A binder for this site had to cope with charges of both signs. The target, an RNA polymerase sigma-70 region 4 domain-containing protein, offered an acidic helix, a short loop with exposed backbone, and a second helix bearing lysines and an arginine. Covering such groups strips them of water, a cost that is repaid only if suitable partners take its place.

The target sequence was: MSSKHIETKHKIKNINNKLIFNEMLENSMLSEIEKKMMRMYYVENKTMDYIADELGYSPQGILKMHKRILKRIGSLL

The starting antibody Fv was: VH: QVQLQESGPGLVKPSETLSLTCTVSGYSITSGYYWNWIRQPFGKGLEWMGYINYNGKTKFNPSLKNRVTISRDTSKNQFSLKLSSVTAADTAVYYCARANGEDGFDYWGQGTTVTVSS VL: DIQMTQSPSSLSASVGDRVTITCRASQDIQDNLNWYQQKPGKAPKLLIYYTDSLESGVPSRFSGSGSGTDYTFTISSLQPEDIATYFCQQDLRIVLTFGGGTKLEIK

Backbone model:
Amino acid sequence: MSSKHIETKHKIKNINNKLIFNEMLENSMLSEIEKKMMRMYYVENKTMDYIADELGYSPQGILKMHKRILKRIGSLL
Amino acid sequence: QVQLQESGPGLVKPSETLSLTCTVSGYSITSGYYWNWIRQPFGKGLEWMGYINYNGKTKFNPSLKNRVTISRDTSKNQFSLKLSSVTAADTAVYYCARANGEDGFDYWGQGTTVTVSS
Amino acid sequence: DIQMTQSPSSLSASVGDRVTITCRASQDIQDNLNWYQQKPGKAPKLLIYYTDSLESGVPSRFSGSGSGTDYTFTISSLQPEDIATYFCQQDLRIVLTFGGGTKLEIK
Repeated sequence: MSSKHIETKHKIKNINNKLIFNEMLENSMLSEIEKKMMRMYYVENKTMDYIADELGYSPQGILKMHKRILKRIGSLL
Repeated sequence: QVQLQESGPGLVKPSETLSLTCTVSGYSITSGYYWNWIRQPFGKGLEWMGYINYNGKTKFNPSLKNRVTISRDTSKNQFSLKLSSVTAADTAVYYCARANGEDGFDYWGQGTTVTVSS
Repeated sequence: DIQMTQSPSSLSASVGDRVTITCRASQDIQDNLNWYQQKPGKAPKLLIYYTDSLESGVPSRFSGSGSGTDYTFTISSLQPEDIATYFCQQDLRIVLTFGGGTKLEIK
């Protein structure tokens, strides 16, 4: 994971208000499945392995989806 | 430096269980990655069979209809494939391969041929 | 399962030629597409992952491109050591699936 992706992940984890986080997602250009993955990981504290199984992705697929999302939303934070 | 090597019988009778072992050197199978079995019938494409990961979690190709078991022996740094109730359609070259979370299959064993015949 | 349709199934080209192989997925795979080279009697070797990222040690004449369902693998100037069968593979979803392969020969 690149240093920019690590920075974005750190900023997301520092959001203390779940309402602010959910509003950020609703204002994003993310698809509904991408938003669901982000809520499962950051709000519900599910592991990436659990999310992959639940949504039908490979471990490689879910990890790359997460990085792609972090790259796209990093400019909003 | 990382090497994977398949071993096991090259001939298996129909209805019996195919059993193969992959020995890994240069990296501990409990330290990371996904440890996969992939097969290639002669003149055909590659088919993913399943994995066991560094935590011991397994996933299998449902097309193999629960005939697949993947296990590991961490003291020998090995992971193994069992395929039950084999038929001639299971004749193939069998590979073990490593995958990480971002790259494809970056290390492969040399492959071992298994023939299912009476 | 995501089906991977690869074309052509075989290809003959001269040293120095530009070679193009295509891979089509039955649904959007979001750039989760890898390319492998397999020489006779050998295991596959990873060349390109995530559509266009070159694996370490792979010559720059190899490249990949594409998006959605349509992906392309290119050898910019064919060399004699490039004789092999080439496979695409998606890793977005379980089950992981491979294309049928393209056998590349030198004229």

All structures and outcomes here came from computation, not experiment. H: and L: mark the antibody's heavy and light chains, each numbered sequentially, and residues without a prefix belong to the target. Each mutant was built on the best design so far, the incumbent, and compared with it.

In the starting model, CDR-H2 faced the acidic helix at Asp53, and CDR-L3 ran along the loop from Gly56 to Ser58. CDR-H3, CDR-L1 and CDR-L2 met the basic helix, which carried Lys64, Lys67 and Arg68.

The H:Lys59Arg mutant's predicted binding paralleled the incumbent's. In CDR-H2, the lysine had formed a salt bridge with Asp53. Arginine kept it, packed against Asp53 and hydrogen-bonded to the backbone of Tyr57. Elsewhere, however, L:Asp31 lost its salt bridge to Arg68, which may have offset these gains. The starting design stayed in place.

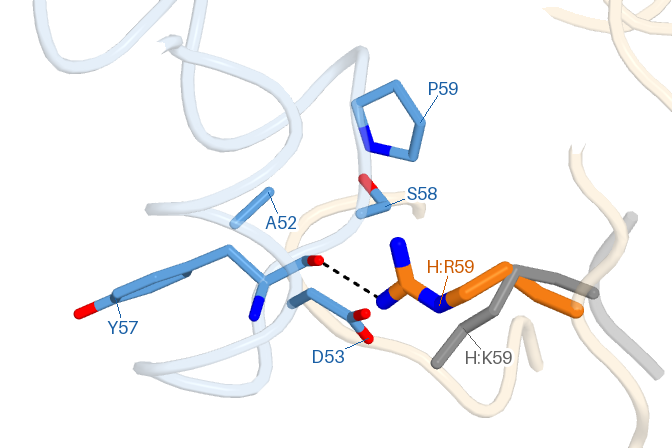
H:Lys59Arg near Asp53 and Tyr57, with the old side chain gray, the new one orange and target residues blue. Dashes in these pictures mark polar contacts in a single prediction; some don't hold up in repeat predictions, and the text doesn't count them.

The computed consequence of L:Arg93Leu was greatly weakened binding. This CDR-L3 arginine had hydrogen-bonded to the backbone of Leu55 and Gly56, and both bonded to and lain against Tyr57. Leucine's side chain cannot donate hydrogen bonds, a likely handicap here. The mutant had no reliable pose, so in this and similar cases explanations rested on the old contacts.

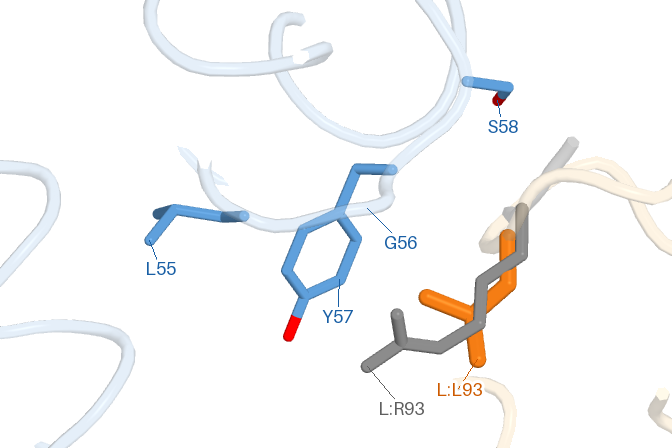
L:Arg93Leu beside Leu55, Gly56 and Tyr57.

With L:Asp91Ala, predicted affinity sank far below the incumbent's. The CDR-L3 aspartate had made backbone-mediated hydrogen bonds with Ser58 and Gly61, packed against Gln60 and formed a salt bridge with Lys64. Alanine retains the backbone, yet no dependable complex emerged, suggesting that the side chain's charge or shape helped to seat the loop.

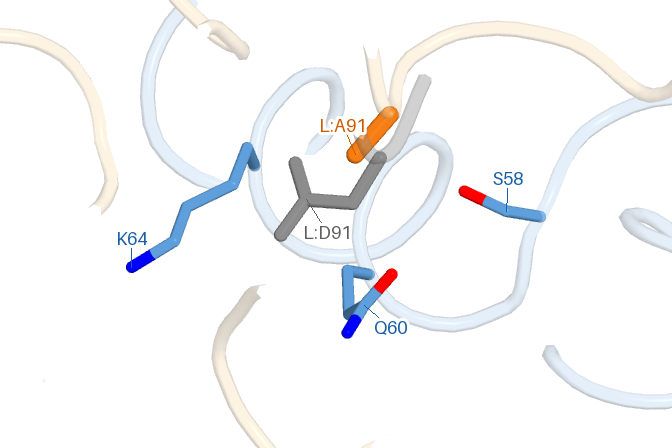
L:Asp91Ala with Ser58, Gln60 and Lys64.

The modelled grip of H:Lys57Ile/L:Asp91Asn loosened sharply, leaving the pose uncertain. H:Lys57, in CDR-H2, had paired with Asp53, which isoleucine cannot do. Asparagine preserved roughly the shape of L:Asp91 but not its charge opposite Lys64. With charge removed on both sides of the site, neither change could be singled out.

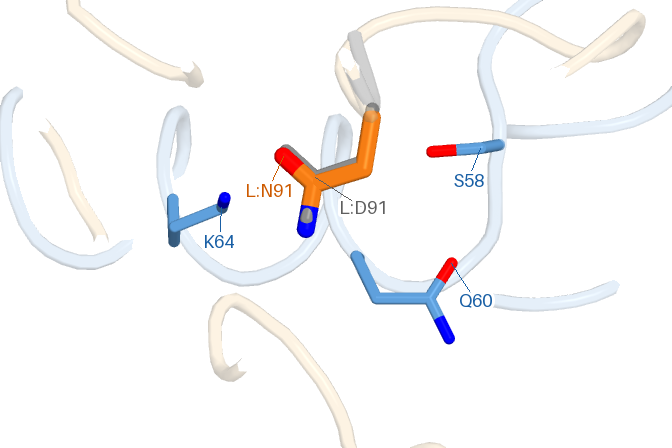
L:Asp91Asn laid onto the earlier design's pose, near Ser58, Gln60 and Lys64.

H:Lys57Arg/L:Arg93Gly was predicted to underperform the incumbent by a wide margin and had no trustworthy placement. Arginine could in principle still pair with Asp53, whereas glycine removed the whole side chain that had reached Leu55, Gly56 and Tyr57. The earlier leucine result made L:93 the likelier cause, although this pair could not prove it.

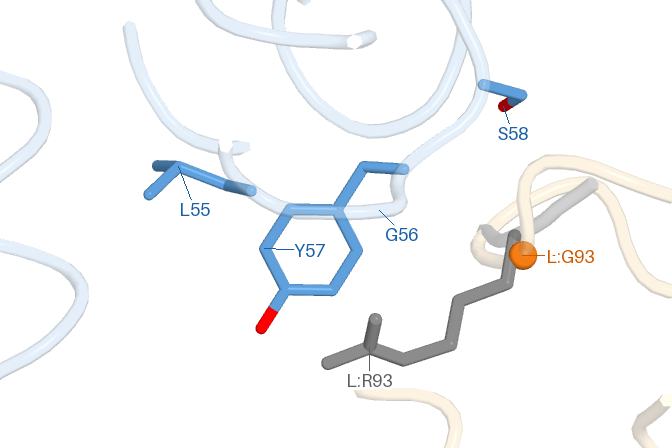
L:Arg93Gly next to Leu55, Gly56 and Tyr57.

H:Glu102Trp brought a steep fall in predicted binding. The glutamate in CDR-H3 had rested against Lys67 and formed a salt bridge with it. Tryptophan can sometimes lie favorably along a lysine, but here it gave no credible pose. Either the missing charge or the added bulk might have been responsible.

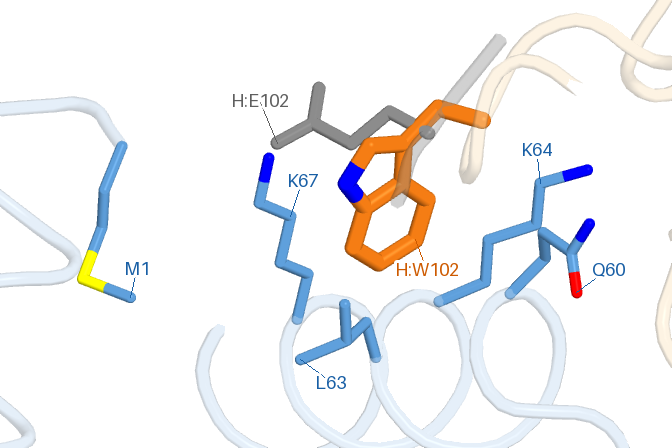
H:Glu102Trp among Leu63, Lys64 and Lys67.

The expected affinity of H:Asn100Leu dropped far beneath the incumbent's, and its position on the target was unresolved. This CDR-H3 residue had touched the target only through a backbone hydrogen bond to Gln60, which did not explain so large an effect. Perhaps asparagine's polar side chain helped to hold the loop's shape.

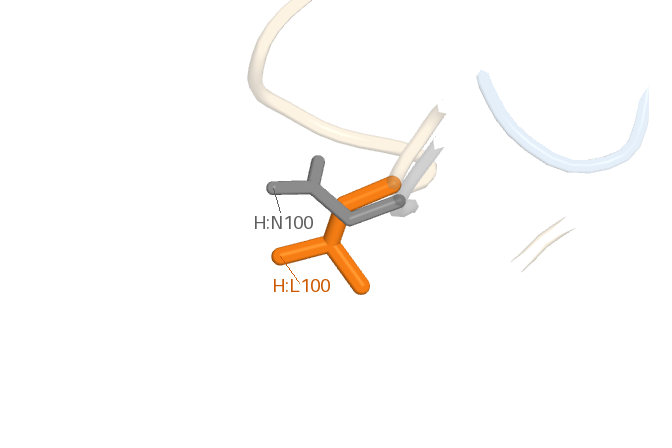
H:Asn100Leu, with no target residue close enough to be drawn.

For H:Lys57Arg/L:Leu92Arg, the computed grip slackened greatly, with no settled pose. The CDR-L3 leucine had packed against Tyr57 while its backbone bonded to Ser58. A long, charged arginine may have fitted poorly there. However, H:Lys57Arg, facing Asp53, was never tested alone and could also have contributed.

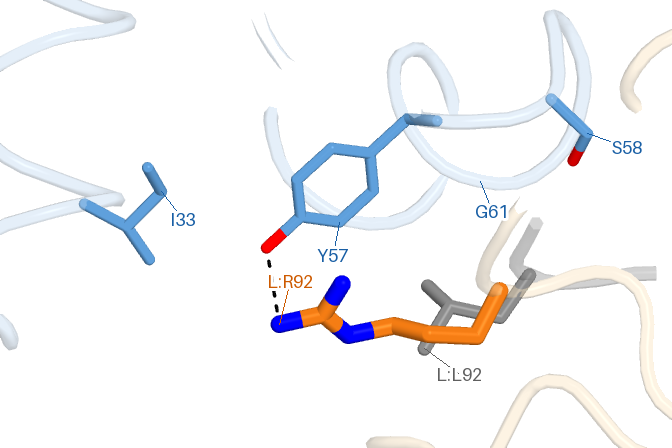
L:Leu92Arg near Tyr57, Ser58 and Gly61.

H:Glu102Ile bound far less well than the incumbent in the prediction and could not be placed reliably. Isoleucine is much smaller than tryptophan, so excess bulk became a less convincing explanation at this position. Both replacements removed the carboxylate opposite Lys67, which pointed to that charge pair as the important feature.

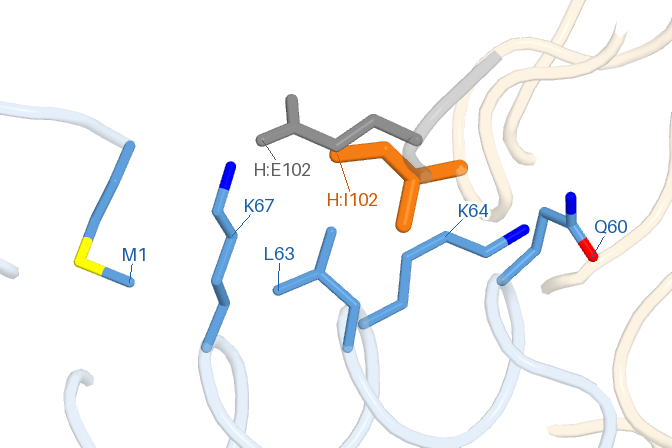
H:Glu102Ile laid onto the earlier design's pose, near Leu63, Lys64 and Lys67.

The predicted result of L:Asp31Glu/L:Asp91Leu was much weaker binding, without a well-defined complex. In CDR-L1, glutamate retained the charge that had paired with Arg68, on a longer arm. Leucine at L:91 put hydrocarbon where Lys64 had found an acid. Given the alanine result, this second change was the stronger suspect.

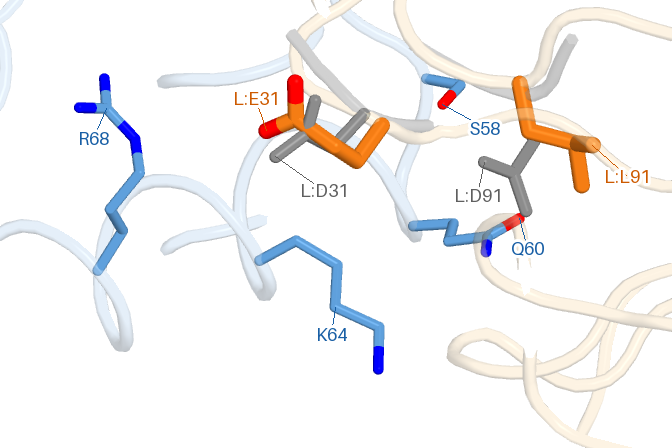
L:Asp91Leu and L:Asp31Glu with Gln60, Lys64 and Arg68.

H:Ala99Gly/L:Asp91Asn fell well short of the incumbent in computed affinity and lacked a convincing pose. H:Ala99 had only grazed Gln60, although glycine could have made CDR-H3 more flexible. Asparagine at L:91 had now fared badly alongside different changes, hinting that an amide could not stand in for the carboxylate near Lys64.

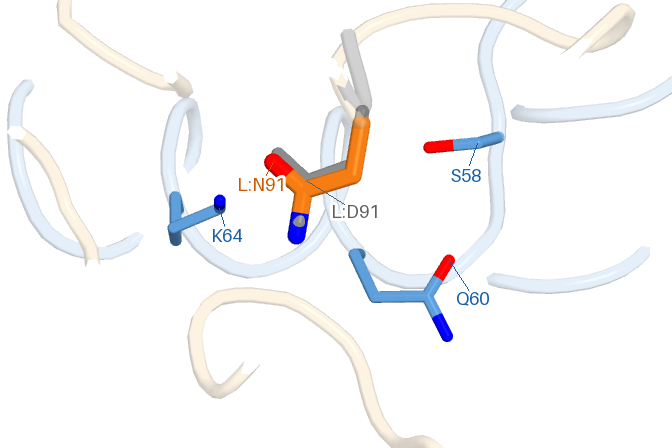
L:Asp91Asn laid onto the earlier design's pose, beside Ser58, Gln60 and Lys64.

The predicted hold of L:Asn32Phe on the target loosened drastically, and no firm pose was found. This CDR-L1 asparagine had hydrogen-bonded to Lys64. Phenylalanine offered no equivalent acceptor, and its ring may have crowded the region where the light chain met the basic helix.

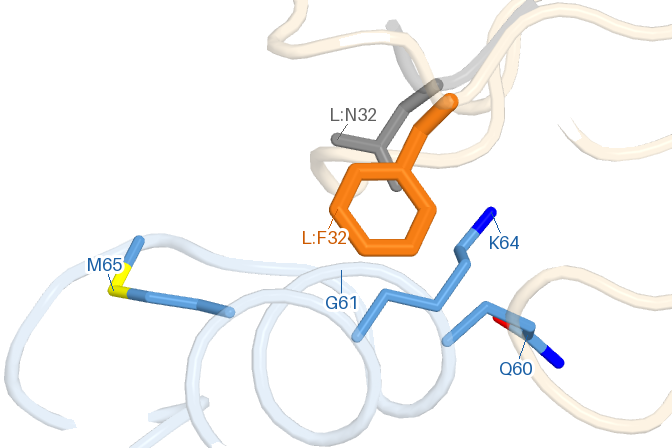
L:Asn32Phe laid onto the earlier design's pose, near Gly61, Lys64 and Met65.

L:Tyr50Arg/L:Leu92Phe trailed far behind the incumbent in modelled binding, with its placement in doubt. The CDR-L2 tyrosine had packed against Lys64, so arginine risked bringing like charges together. Phenylalanine kept L:92 hydrophobic but was bulkier than the leucine beside Tyr57. Either change could have done the damage.

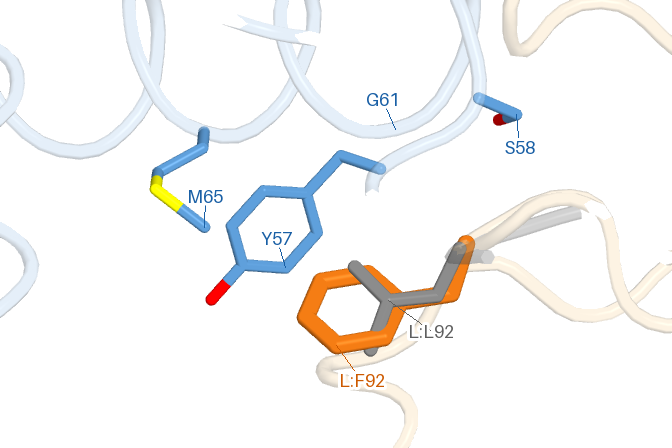
L:Leu92Phe laid onto the earlier design's pose, near Tyr57, Ser58 and Gly61.

The computed effect of H:Asp103Leu was a severe weakening of binding, with no reliable pose. This CDR-H3 aspartate had scarcely brushed Gln60, so lost target contacts did not account for the result. A hydrophobic side chain may instead have disturbed the loop itself.

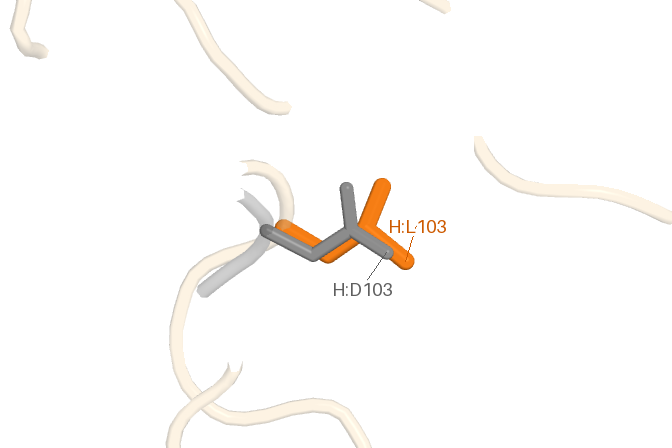
H:Asp103Leu, with no target residue within drawing range.

The predicted affinity of H:Lys59Arg/H:Gly101Ala rose above the incumbent's. Arginine again kept the salt bridge to Asp53 and added packing there and a bond to the Tyr57 backbone. H:Lys57 also packed against Asp53, while L:Asp31 again lost Arg68. In CDR-H3, glycine had only skimmed Pro59, Gln60, Leu63 and Lys64, whereas alanine's methyl group settled against Leu63.

Because H:Lys59Arg alone had been neutral, the gain seemed to depend on the alanine, by itself or together with the arginine. It plausibly filled a small hydrophobic gap and steadied the loop. This mutant became the incumbent, carrying both changes forward.

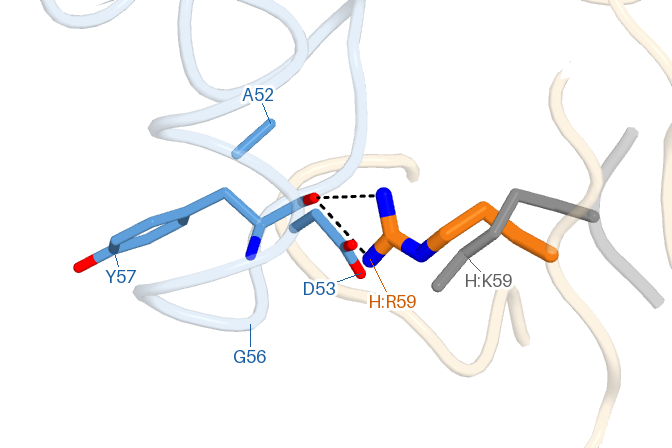
H:Lys59Arg with Ala52, Asp53, Gly56 and Tyr57.

The modelled grip of H:Ala101Leu/L:Tyr50Thr neither tightened nor loosened appreciably. Leucine extended the packing at H:101 from Leu63 to Pro59. Threonine traded the tyrosine's packing against Lys64 for a hydrogen bond, and L:Gln30 gained a hydrogen bond to Arg68. Both changes might have been neutral, or one might have cancelled the other. Neither was kept.

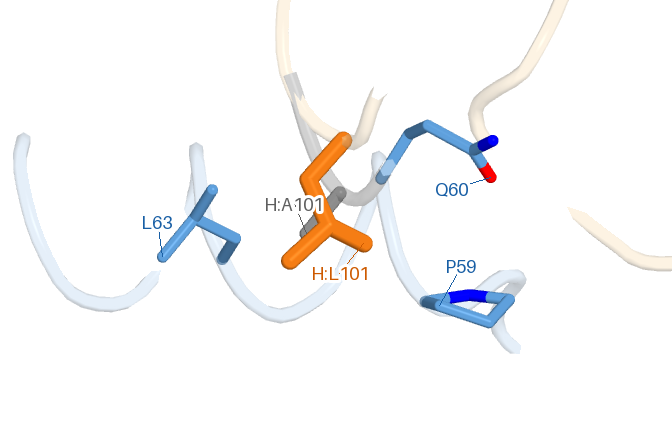
H:Ala101Leu beside Pro59, Gln60 and Leu63.

L:Gln30Arg/L:Leu92His was predicted to bind far more weakly than the incumbent and yielded no dependable pose. The CDR-L1 glutamine had made a backbone hydrogen bond to Arg68, and an arginine there could have been repelled. Histidine put a polar ring where leucine had packed against Tyr57 and Gly61 and bonded to Ser58 through its backbone. The two effects could not be separated.

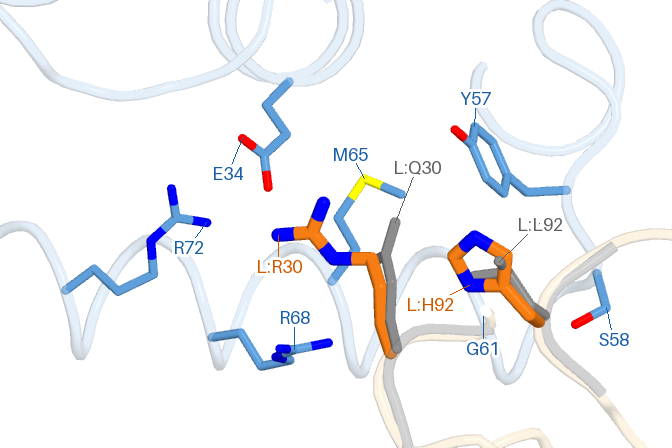
L:Leu92His and L:Gln30Arg laid onto the earlier design's pose, near Tyr57, Gly61 and Arg68.

The predicted consequence of H:Asp103Arg was strengthened binding. In the incumbent, the aspartate had no steady target contact, and arginine only just reached Gln60. Elsewhere, H:Ala101 gained packing against Pro59, L:Gln30 exchanged its backbone bond to Arg68 for a side-chain one, and L:Leu92 lost touch with Gly61. The benefit was therefore probably indirect. Since leucine had fared badly here, though in the starting design, the position may have needed a water-friendly side chain more than a negative charge. The change was kept.

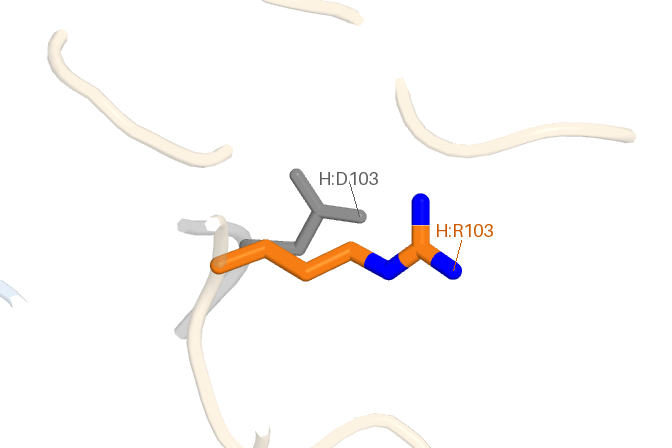
H:Asp103Arg, with no target residue near enough to be shown.

The best design overall was thus H:Lys59Arg/H:Gly101Ala/H:Asp103Arg. It was predicted to bind better than the start, with moderate confidence in the modelled interface.

Its sequence was: VH: QVQLQESGPGLVKPSETLSLTCTVSGYSITSGYYWNWIRQPFGKGLEWMGYINYNGKTRFNPSLKNRVTISRDTSKNQFSLKLSSVTAADTAVYYCARANAERGFDYWGQGTTVTVSS VL: DIQMTQSPSSLSASVGDRVTITCRASQDIQDNLNWYQQKPGKAPKLLIYYTDSLESGVPSRFSGSGSGTDYTFTISSLQPEDIATYFCQQDLRIVLTFGGGTKLEIK

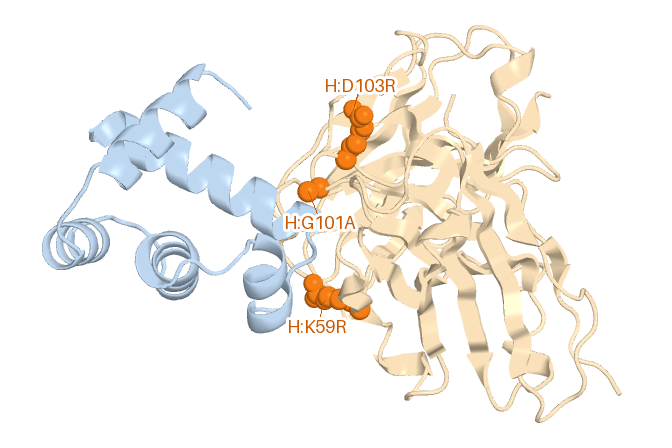
The whole final complex, with the target pale blue, the binder pale orange and the side chains that differ from the start as orange spheres.

Taken together, the predictions favored a binder that met each part of the site on its own terms. At the acidic helix, that meant positive side chains at H:57 and H:59 for Asp53, with H:Tyr34 and H:Asn53 bonding to Asp49. Along the target's loop, they favored keeping CDR-L3 intact: aspartate at L:91 beside Gln60, arginine at L:93 for the Leu55 backbone and Tyr57, and leucine at L:92, although its replacements were tested only in pairs. Pro59 and Leu63 suited hydrophobic packing, with alanine sufficient at H:101 and H:Tyr34 and H:Tyr51 also covering the proline.

At the basic helix, the predictions favored glutamate at H:102 for Lys67 and small polar residues at L:32 and L:91. The final model no longer showed the latter two bonding to Lys64, so their value may have lain partly in fit or loop shape. The things to avoid were hydrophobic replacements for these polar residues or for L:Arg93, leucine at H:100 or H:103, and, more tentatively, new positive charge facing Lys64 or Arg68.